Reshaping a minibinder for a fungal IgE-binding protein

A tryptophan near the end of the target chain offers a binder a broad aromatic surface, in a site built mostly from loops. The target is an IgE-binding protein from Eurotiales, possibly a single domain of it, and its partner here is a 91-residue minibinder.

Target sequence: MKVSAILSFASLAAALPSLRTSSTNSNAPFVVTAARSGSPIHYLPLTASGGHFWLGSKSQTYCPSSVGSSCHQQNDTIIHGGNFLDVIVPGGQEIYVDGTGALSFTQPHSAYMPGSVTGQFKYSPSQSIGTWTFSGQGASGFMACPVPQGPSSSSATPSATASPSATATPSSAARPQWQVYAALQNATVPSGKVSDCLGFVALAVPANVTSNQLAWEYI

Starting binder: MLKYIIKPNGRKEYSTKLKLKGKEVEIKIYKHKDLLAALILYNGKSYYMIKNKNEKTPKMHDASDPPYEEIPYEKVKGLYDVAWEVMKQVE

Folding the sequences together gives this model.
């Protein structure tokens, strides 16, 4: 009792901190929401589609017919392990930053990541909402870059009988698609100007999913 | 007998490499609930091989583009047979 009382104070205190850290798992699945107050991207969800990431678009997923009920049409883009999409498909899908600076993900059958950086992603959980960060290539985090709409979308109505449906609604032209990049001065972004991009903080919200709620793969 | 690793999410990934017609076949196999699934890389192409527990044999799919069309056995029978023999070791 007496010897354990002296060293046990230090040992018991050290053991108790490990119990407090057991409630936080850096491999736990999460989703991402953009934070930039007063901007059009504030609270838009991060979504995986077409090999890239977007704010406010729908995730694209696929479940082969032969898999049956073992996979879901997942509307959320779920991340785990710092830089992996949370999927069933053999081989998995890894998130990386490509040679243009675009936030990208692999096809499950390929490790091809041209000009890629896969390290330097970090999920920092907290009691409620954590963060997801990227610091590779000297990036200052993430940015959302507008994808220009083509001017030909307004080219209707040379015909005398054409309905006034060619009168463009400004709301459709004023709603750009936001593609996510690492915040790099030398990124090759869709508008050609990095200054058109909006930096944001990636808020990491815990995802309470079961294995039966996972996608087969993001496409 | 197949070697496996534990992925970050705790899943076992069984893998092997072998030869078919002088070219490498790489196979990665996962079990998930009632599903046995493999990713197969061969001759510059990718395939899924998928078997549910209640089925006797797996089905092979193209893994290039969705919807990952099922490939008839007669078009891939050599690859199918080799891959199925490997998958049986995990089943």

All structures here are computed, and the effect of each swap is inferred from those predictions, with nothing measured.

At the start, the binder's strands lie against target Ile88, Pro90, His109 and Trp216, while a binder loop reaches target Tyr62 and Glu217. Each design alters the best binder so far, called the incumbent.

Problem: What comes of changing lysine 17 to threonine in the binder's second strand?

Solution: Predicted affinity holds about level, and the incumbent stays. Neither side chain makes lasting contact with the target, so there is little at the interface to change.

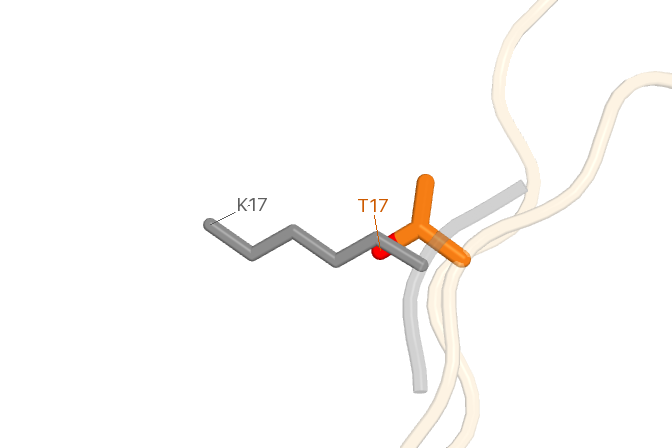
Lysine 17 to threonine, with the old side chain gray and the new one orange; target residues, blue in close-ups, are too distant to appear here. Each close-up shows one of several predicted models, with close polar atoms joined by dashes; the text counts only contacts that most of the models share.

Problem: What about isoleucine 5 to threonine in the first strand, with alanine 37 to leucine in the fourth?

Solution: This is a better predicted binder and becomes the incumbent. Position 5 has no steady target partner before or after. Binder Ala37 touched target Pro90 and Trp216, whereas Leu37 rests on the tryptophan and binder Tyr48 picks up the proline. A larger hydrocarbon may cover the indole ring better, but neither swap is tested alone.

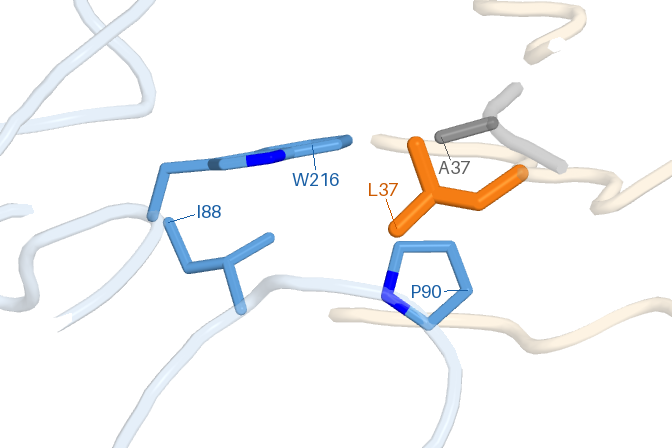
Alanine 37 to leucine, with target Ile88, Pro90 and Trp216.

Problem: How does the binder take lysine 33 to alanine in a loop, plus tyrosine 48 to glutamine and asparagine 52 to glutamate in the fifth strand?

Solution: Predicted affinity falls sharply, and the swaps are dropped. Binder Tyr48 lay against target Pro90, His109 and Trp216 and hydrogen-bonded to the histidine, while Gln48 only grazes them. Binder Ala33 largely gives up target Ser211, and position 52 stays marginal. A polar amide among those rings is a plausible cause, though the other swaps may contribute.

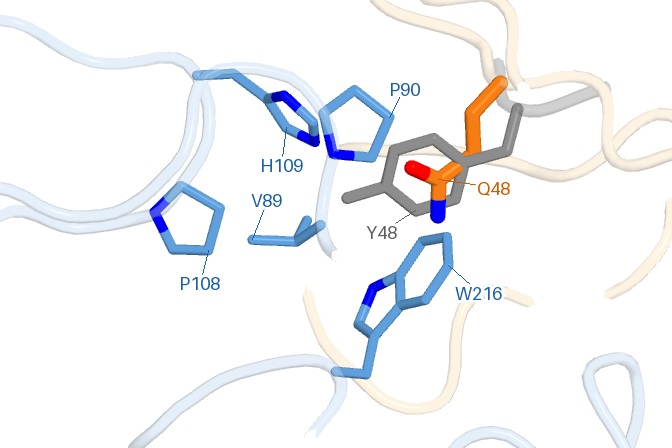
Tyrosine 48 to glutamine, with target Val89, Pro90, His109 and Trp216.

Problem: What does tyrosine 30 to valine do on its own, in the third strand?

Solution: The modelled interaction gets much weaker, so the incumbent stands. The valine still meets target Pro90, but the binder shifts. Its Pro8 and Asn9 move onto target His80, and its Arg11 loses a hydrogen bond to the backbone of target Val89. In this sequence, the bulky ring may help set how the binder sits.

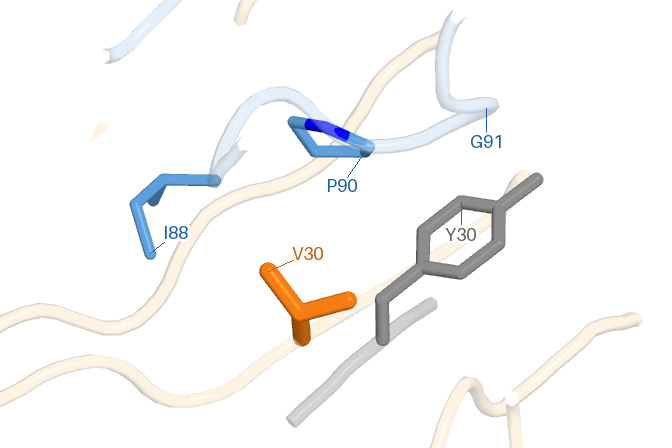
Tyrosine 30 to valine, with target Ile88, Pro90 and Gly91.

Problem: What follows from proline 66 to isoleucine, in the loop after the sixth strand?

Solution: Predicted affinity rises, and the swap is kept. The proline touched only target Tyr62. Isoleucine holds that contact and extends to target Glu217 and Ile219, suggesting that its branched side chain buries surface the compact proline ring could not reach.

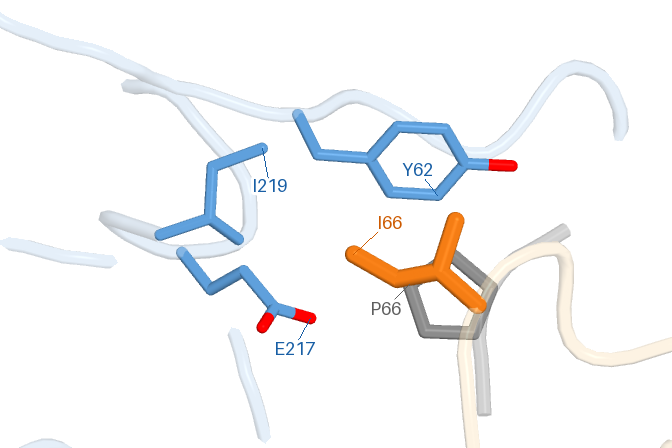
Proline 66 to isoleucine, with target Tyr62, Glu217 and Ile219.

Problem: How do tyrosine 30 to leucine, lysine 33 to glutamine and, in the fourth strand, leucine 39 to threonine fare together?

Solution: The design is a poorer predicted binder and is set aside. Binder Leu30 stays on target Pro90, Gln33 trades target Ser211 and Asn212 for a hydrogen bond to Ser70, and binder Thr39 bonds to the backbone of target Pro90. However, the binder moves, losing contact with target Phe84 and the bond from its Arg11 to target Ile88. The new hydrogen bonds apparently do not repay those losses.

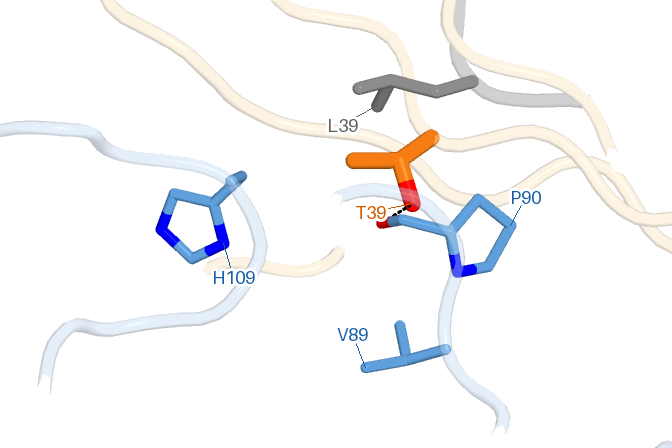
Leucine 39 to threonine, with target Val89, Pro90 and His109.

Problem: What if leucine 39 to threonine comes with two loop swaps, proline 67 to valine and tyrosine 68 to methionine?

Solution: Predicted affinity decreases, leaving the incumbent in place. Binder Thr39 leaves target His109 for Pro90, and binder Val67 gains a backbone hydrogen bond to target Tyr62. Binder Met68 keeps target Tyr62 and Pro64 and adds Trp216, but loses the tyrosine's hydrogen bond to Glu217. Binder Ile66 also slips off target Tyr62 and Glu217. The disturbed loop may explain the decline, though no swap is isolated.

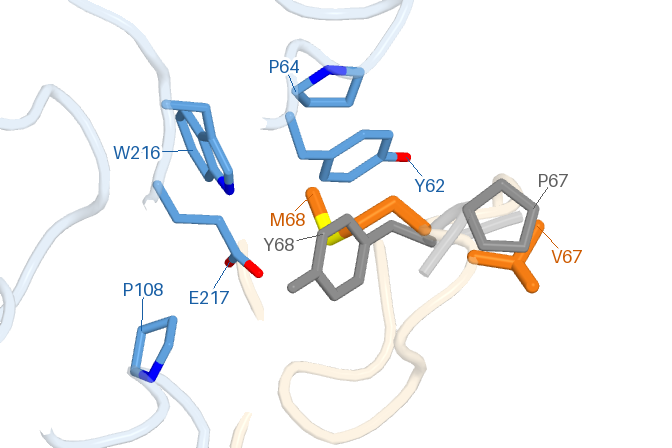
Tyrosine 68 to methionine and proline 67 to valine, with target Tyr62, Pro64, Trp216 and Glu217.

Problem: What results from asparagine 9 to glutamine in an early loop, leucine 37 to valine and proline 67 to alanine?

Solution: The modelled interaction gets weaker, and none of the swaps is kept. Their own contacts explain little: binder Gln9 adds target His80 to Phe84, Val37 retains target Pro90 and Trp216, and position 67 still skims target Tyr62. The cost may lie elsewhere, as binder Tyr48 loses its bond to target His109 and binder Ile66 leaves target Tyr62 and Glu217.

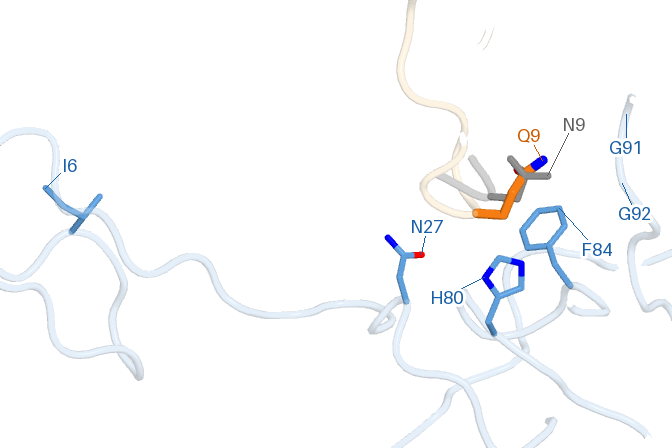
Asparagine 9 to glutamine, with target residues including Asn27, His80 and Phe84.

Problem: What happens with glutamate 13 to glutamine in the second strand, tyrosine 30 to valine and tyrosine 48 to methionine?

Solution: Predicted affinity increases, making this the incumbent. Binder Glu13 had no steady partner, but Gln13, whose amide can donate a hydrogen bond, reaches the backbone of target Gly91. Binder Met48 gives up target Val89 and His109 while keeping a nonpolar surface against Pro90 and Trp216. Binder Val30 stays on target Pro90, and binder Asn9 gains a bond to target Asp86. The same valine was very costly alone, so its effect evidently depends on the surrounding sequence. Which change accommodates it is unresolved.

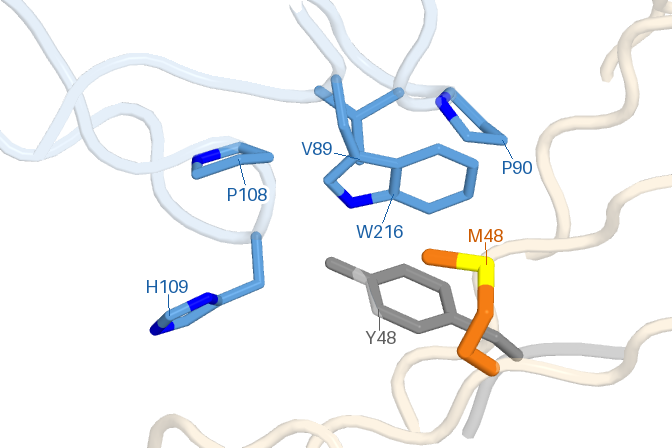
Tyrosine 48 to methionine, with target Val89, Pro90, His109 and Trp216.

Problem: How does arginine 11 to tyrosine, in the second strand, fare alongside proline 67 to alanine?

Solution: This is a far poorer predicted binder and is discarded. Binder Arg11 hydrogen-bonded to the backbone of target Val87 while leaning on Ile88. The tyrosine touches target Ile88 and Ser211 without that bond. Binder Ala67 loosens from target Tyr62, and neighbouring Tyr68 loses its bonds to target Tyr62 and Glu217. Either region could account for the drop.

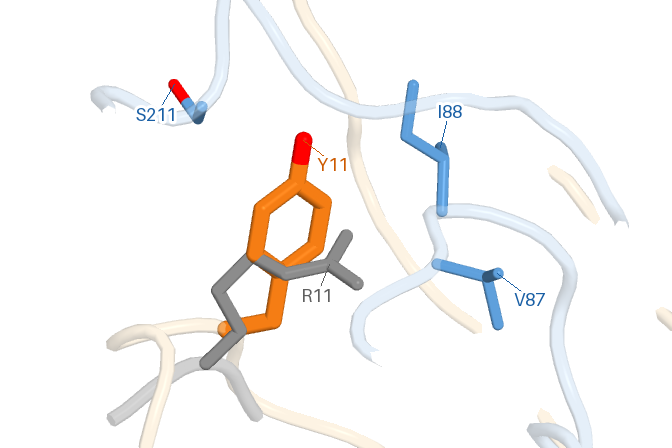
Arginine 11 to tyrosine, with target Val87, Ile88 and Ser211.

Problem: What does leucine 39 to glutamine do by itself?

Solution: Predicted affinity is essentially unchanged, so leucine stays. The glutamine keeps contact with target Pro90 and exchanges packing against His109 for hydrogen bonds to the backbones of Pro90 and Pro108. Polar groups must shed water to make such bonds, which may be why the trade comes out even.

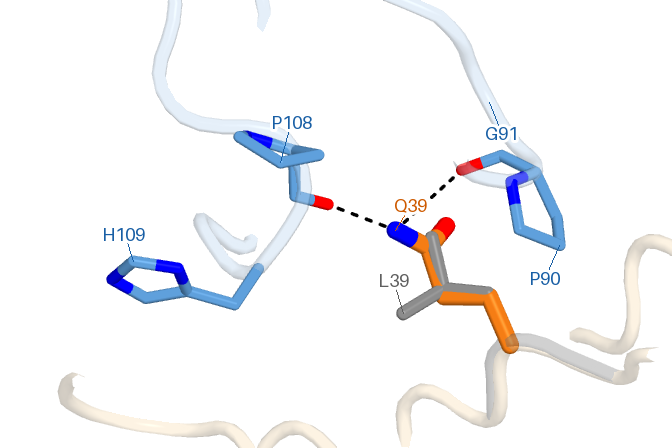
Leucine 39 to glutamine, with the old binder overlaid on the new pose beside target Pro90, Gly91, Pro108 and His109.

Problem: What about serine 64 to glutamine, in the loop after the sixth strand?

Solution: The modelled interaction is about as strong as before, and the incumbent remains. The serine only brushed target His109 and the glutamine finds no regular partner, so little seems to be at stake.

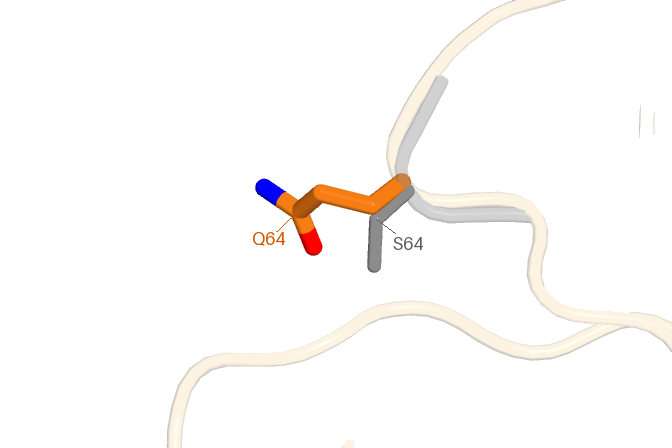
Serine 64 to glutamine, with no target residue near enough to draw.

Problem: What is the effect of arginine 11 to valine, with lysine 28 to serine in the third strand?

Solution: Predicted affinity falls steeply, and both swaps are rejected. Binder Val11 has no side-chain donor for the backbone of target Val87 and scarcely reaches Ile88. Position 28 only grazes target Pro90 and Gly91 in either form, which makes the missing arginine the likelier cause.

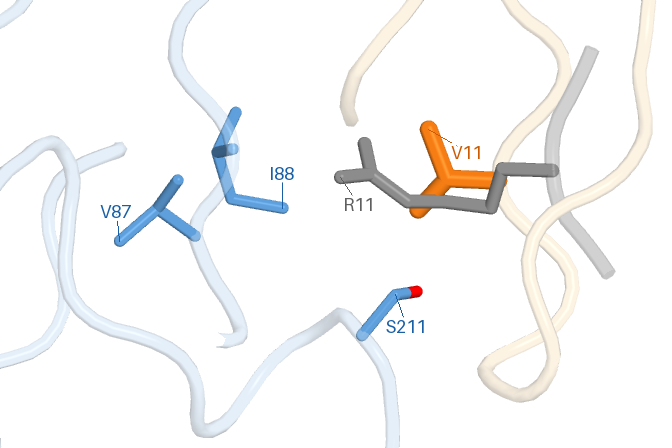
Arginine 11 to valine, with target Val87, Ile88 and Ser211.

Problem: How do asparagine 9 to arginine, histidine 32 to leucine in the third strand and leucine 41 to tyrosine in the fourth combine?

Solution: The modelled interaction gets far weaker, and the incumbent holds. Binder Arg9 forms a salt bridge with target Asp86 and reaches the stretch around Val209, but abandons His80. Binder Leu32 keeps target Ile88, although Arg11 no longer lies against it, and binder Tyr41 hardly meets target His109, where leucine fitted. The blame cannot be divided, but a new salt bridge clearly does not guarantee a gain.

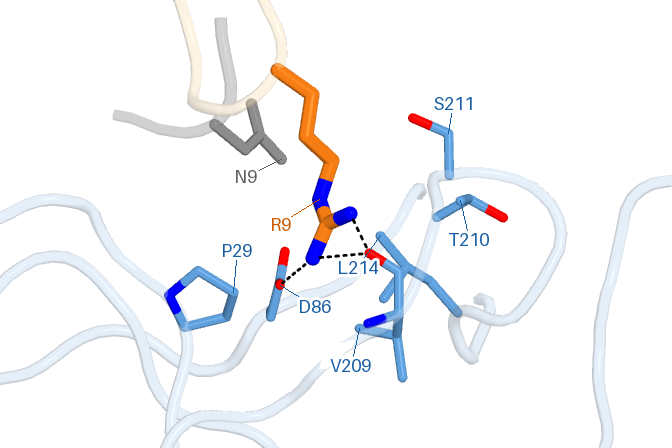
Asparagine 9 to arginine, with the old binder overlaid on the new pose beside target Asp86, Val209, Thr210, Ser211 and Leu214.

Problem: What does isoleucine 66 to valine change?

Solution: Predicted affinity hardly moves, and isoleucine is retained. Both side chains touch target Tyr62 and Ile219, so the smaller branched hydrocarbon appears sufficient for this patch.

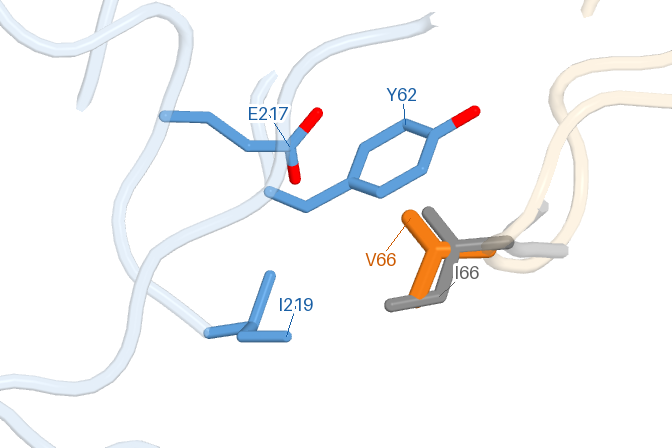
Isoleucine 66 to valine, with target Tyr62, Glu217 and Ile219.

Problem: What comes of lysine 33 to glycine, leucine 37 to alanine and leucine 41 to phenylalanine?

Solution: The design is a comparable predicted binder and does not replace the incumbent. Binder Gly33 gives up target Ser70 and Asn212, while Ala37 still touches target Pro90 and Trp216, and binder Phe41 keeps target His109. Neither the lysine nor the larger side chain at 37 looks essential here, though new contacts, such as binder His32 with target Ser211, may compensate.

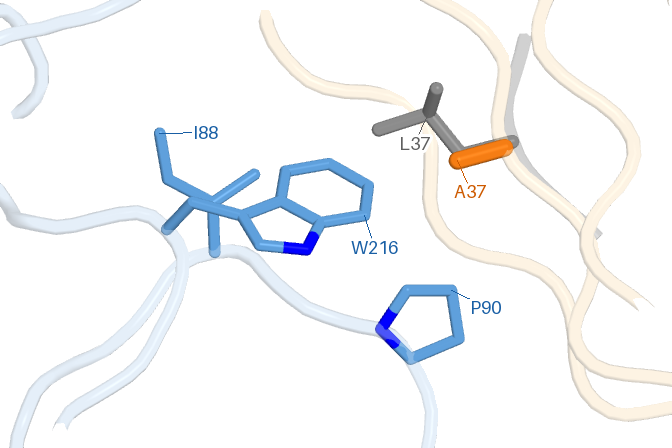
Leucine 37 to alanine, with target Ile88, Pro90 and Trp216.

The best design overall carries isoleucine 5 to threonine, glutamate 13 to glutamine, tyrosine 30 to valine, alanine 37 to leucine, tyrosine 48 to methionine and proline 66 to isoleucine. It is a far better predicted binder than the start, and its interface is modelled with confidence.

Final binder: MLKYTIKPNGRKQYSTKLKLKGKEVEIKIVKHKDLLLALILYNGKSYMMIKNKNEKTPKMHDASDIPYEEIPYEKVKGLYDVAWEVMKQVE

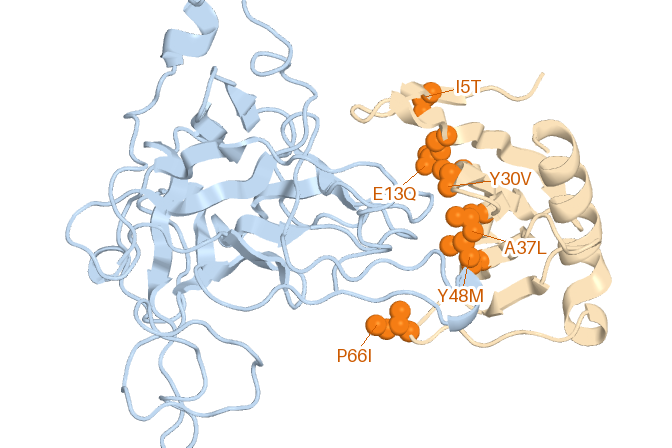
The final complex, with the target pale blue, the binder pale orange and side chains that differ from the start as orange spheres.

For this target, the predictions favor a nonpolar centre over its Pro90 and Trp216, supplied by binder Val30, Leu37 and Met48. Position 48 works as tyrosine or methionine, and position 37 can be smaller in some settings. Beside target His109, binder position 39 accepts leucine or glutamine.

Around that centre, they favor hydrogen-bond donors that reach the target's backbone: binder Arg11 to target Val87 and, less certainly, binder Gln13 to target Gly91. Binder Asn9 fits beside target His80 and Asp86. In the binder's later loop, isoleucine or valine at 66 covers target Tyr62 and Ile219, with binder Pro67 alongside and Tyr68 bonding to target Glu217.

The modelled results argue against replacing binder Arg11, enlarging Asn9, putting threonine at 39 or glutamine at 48, or disturbing Pro67 and Tyr68, although each warning rests on combined swaps. Shrinking binder Tyr30 to valine fares well only in the company of other changes, so each swap is best judged within the sequence that will carry it.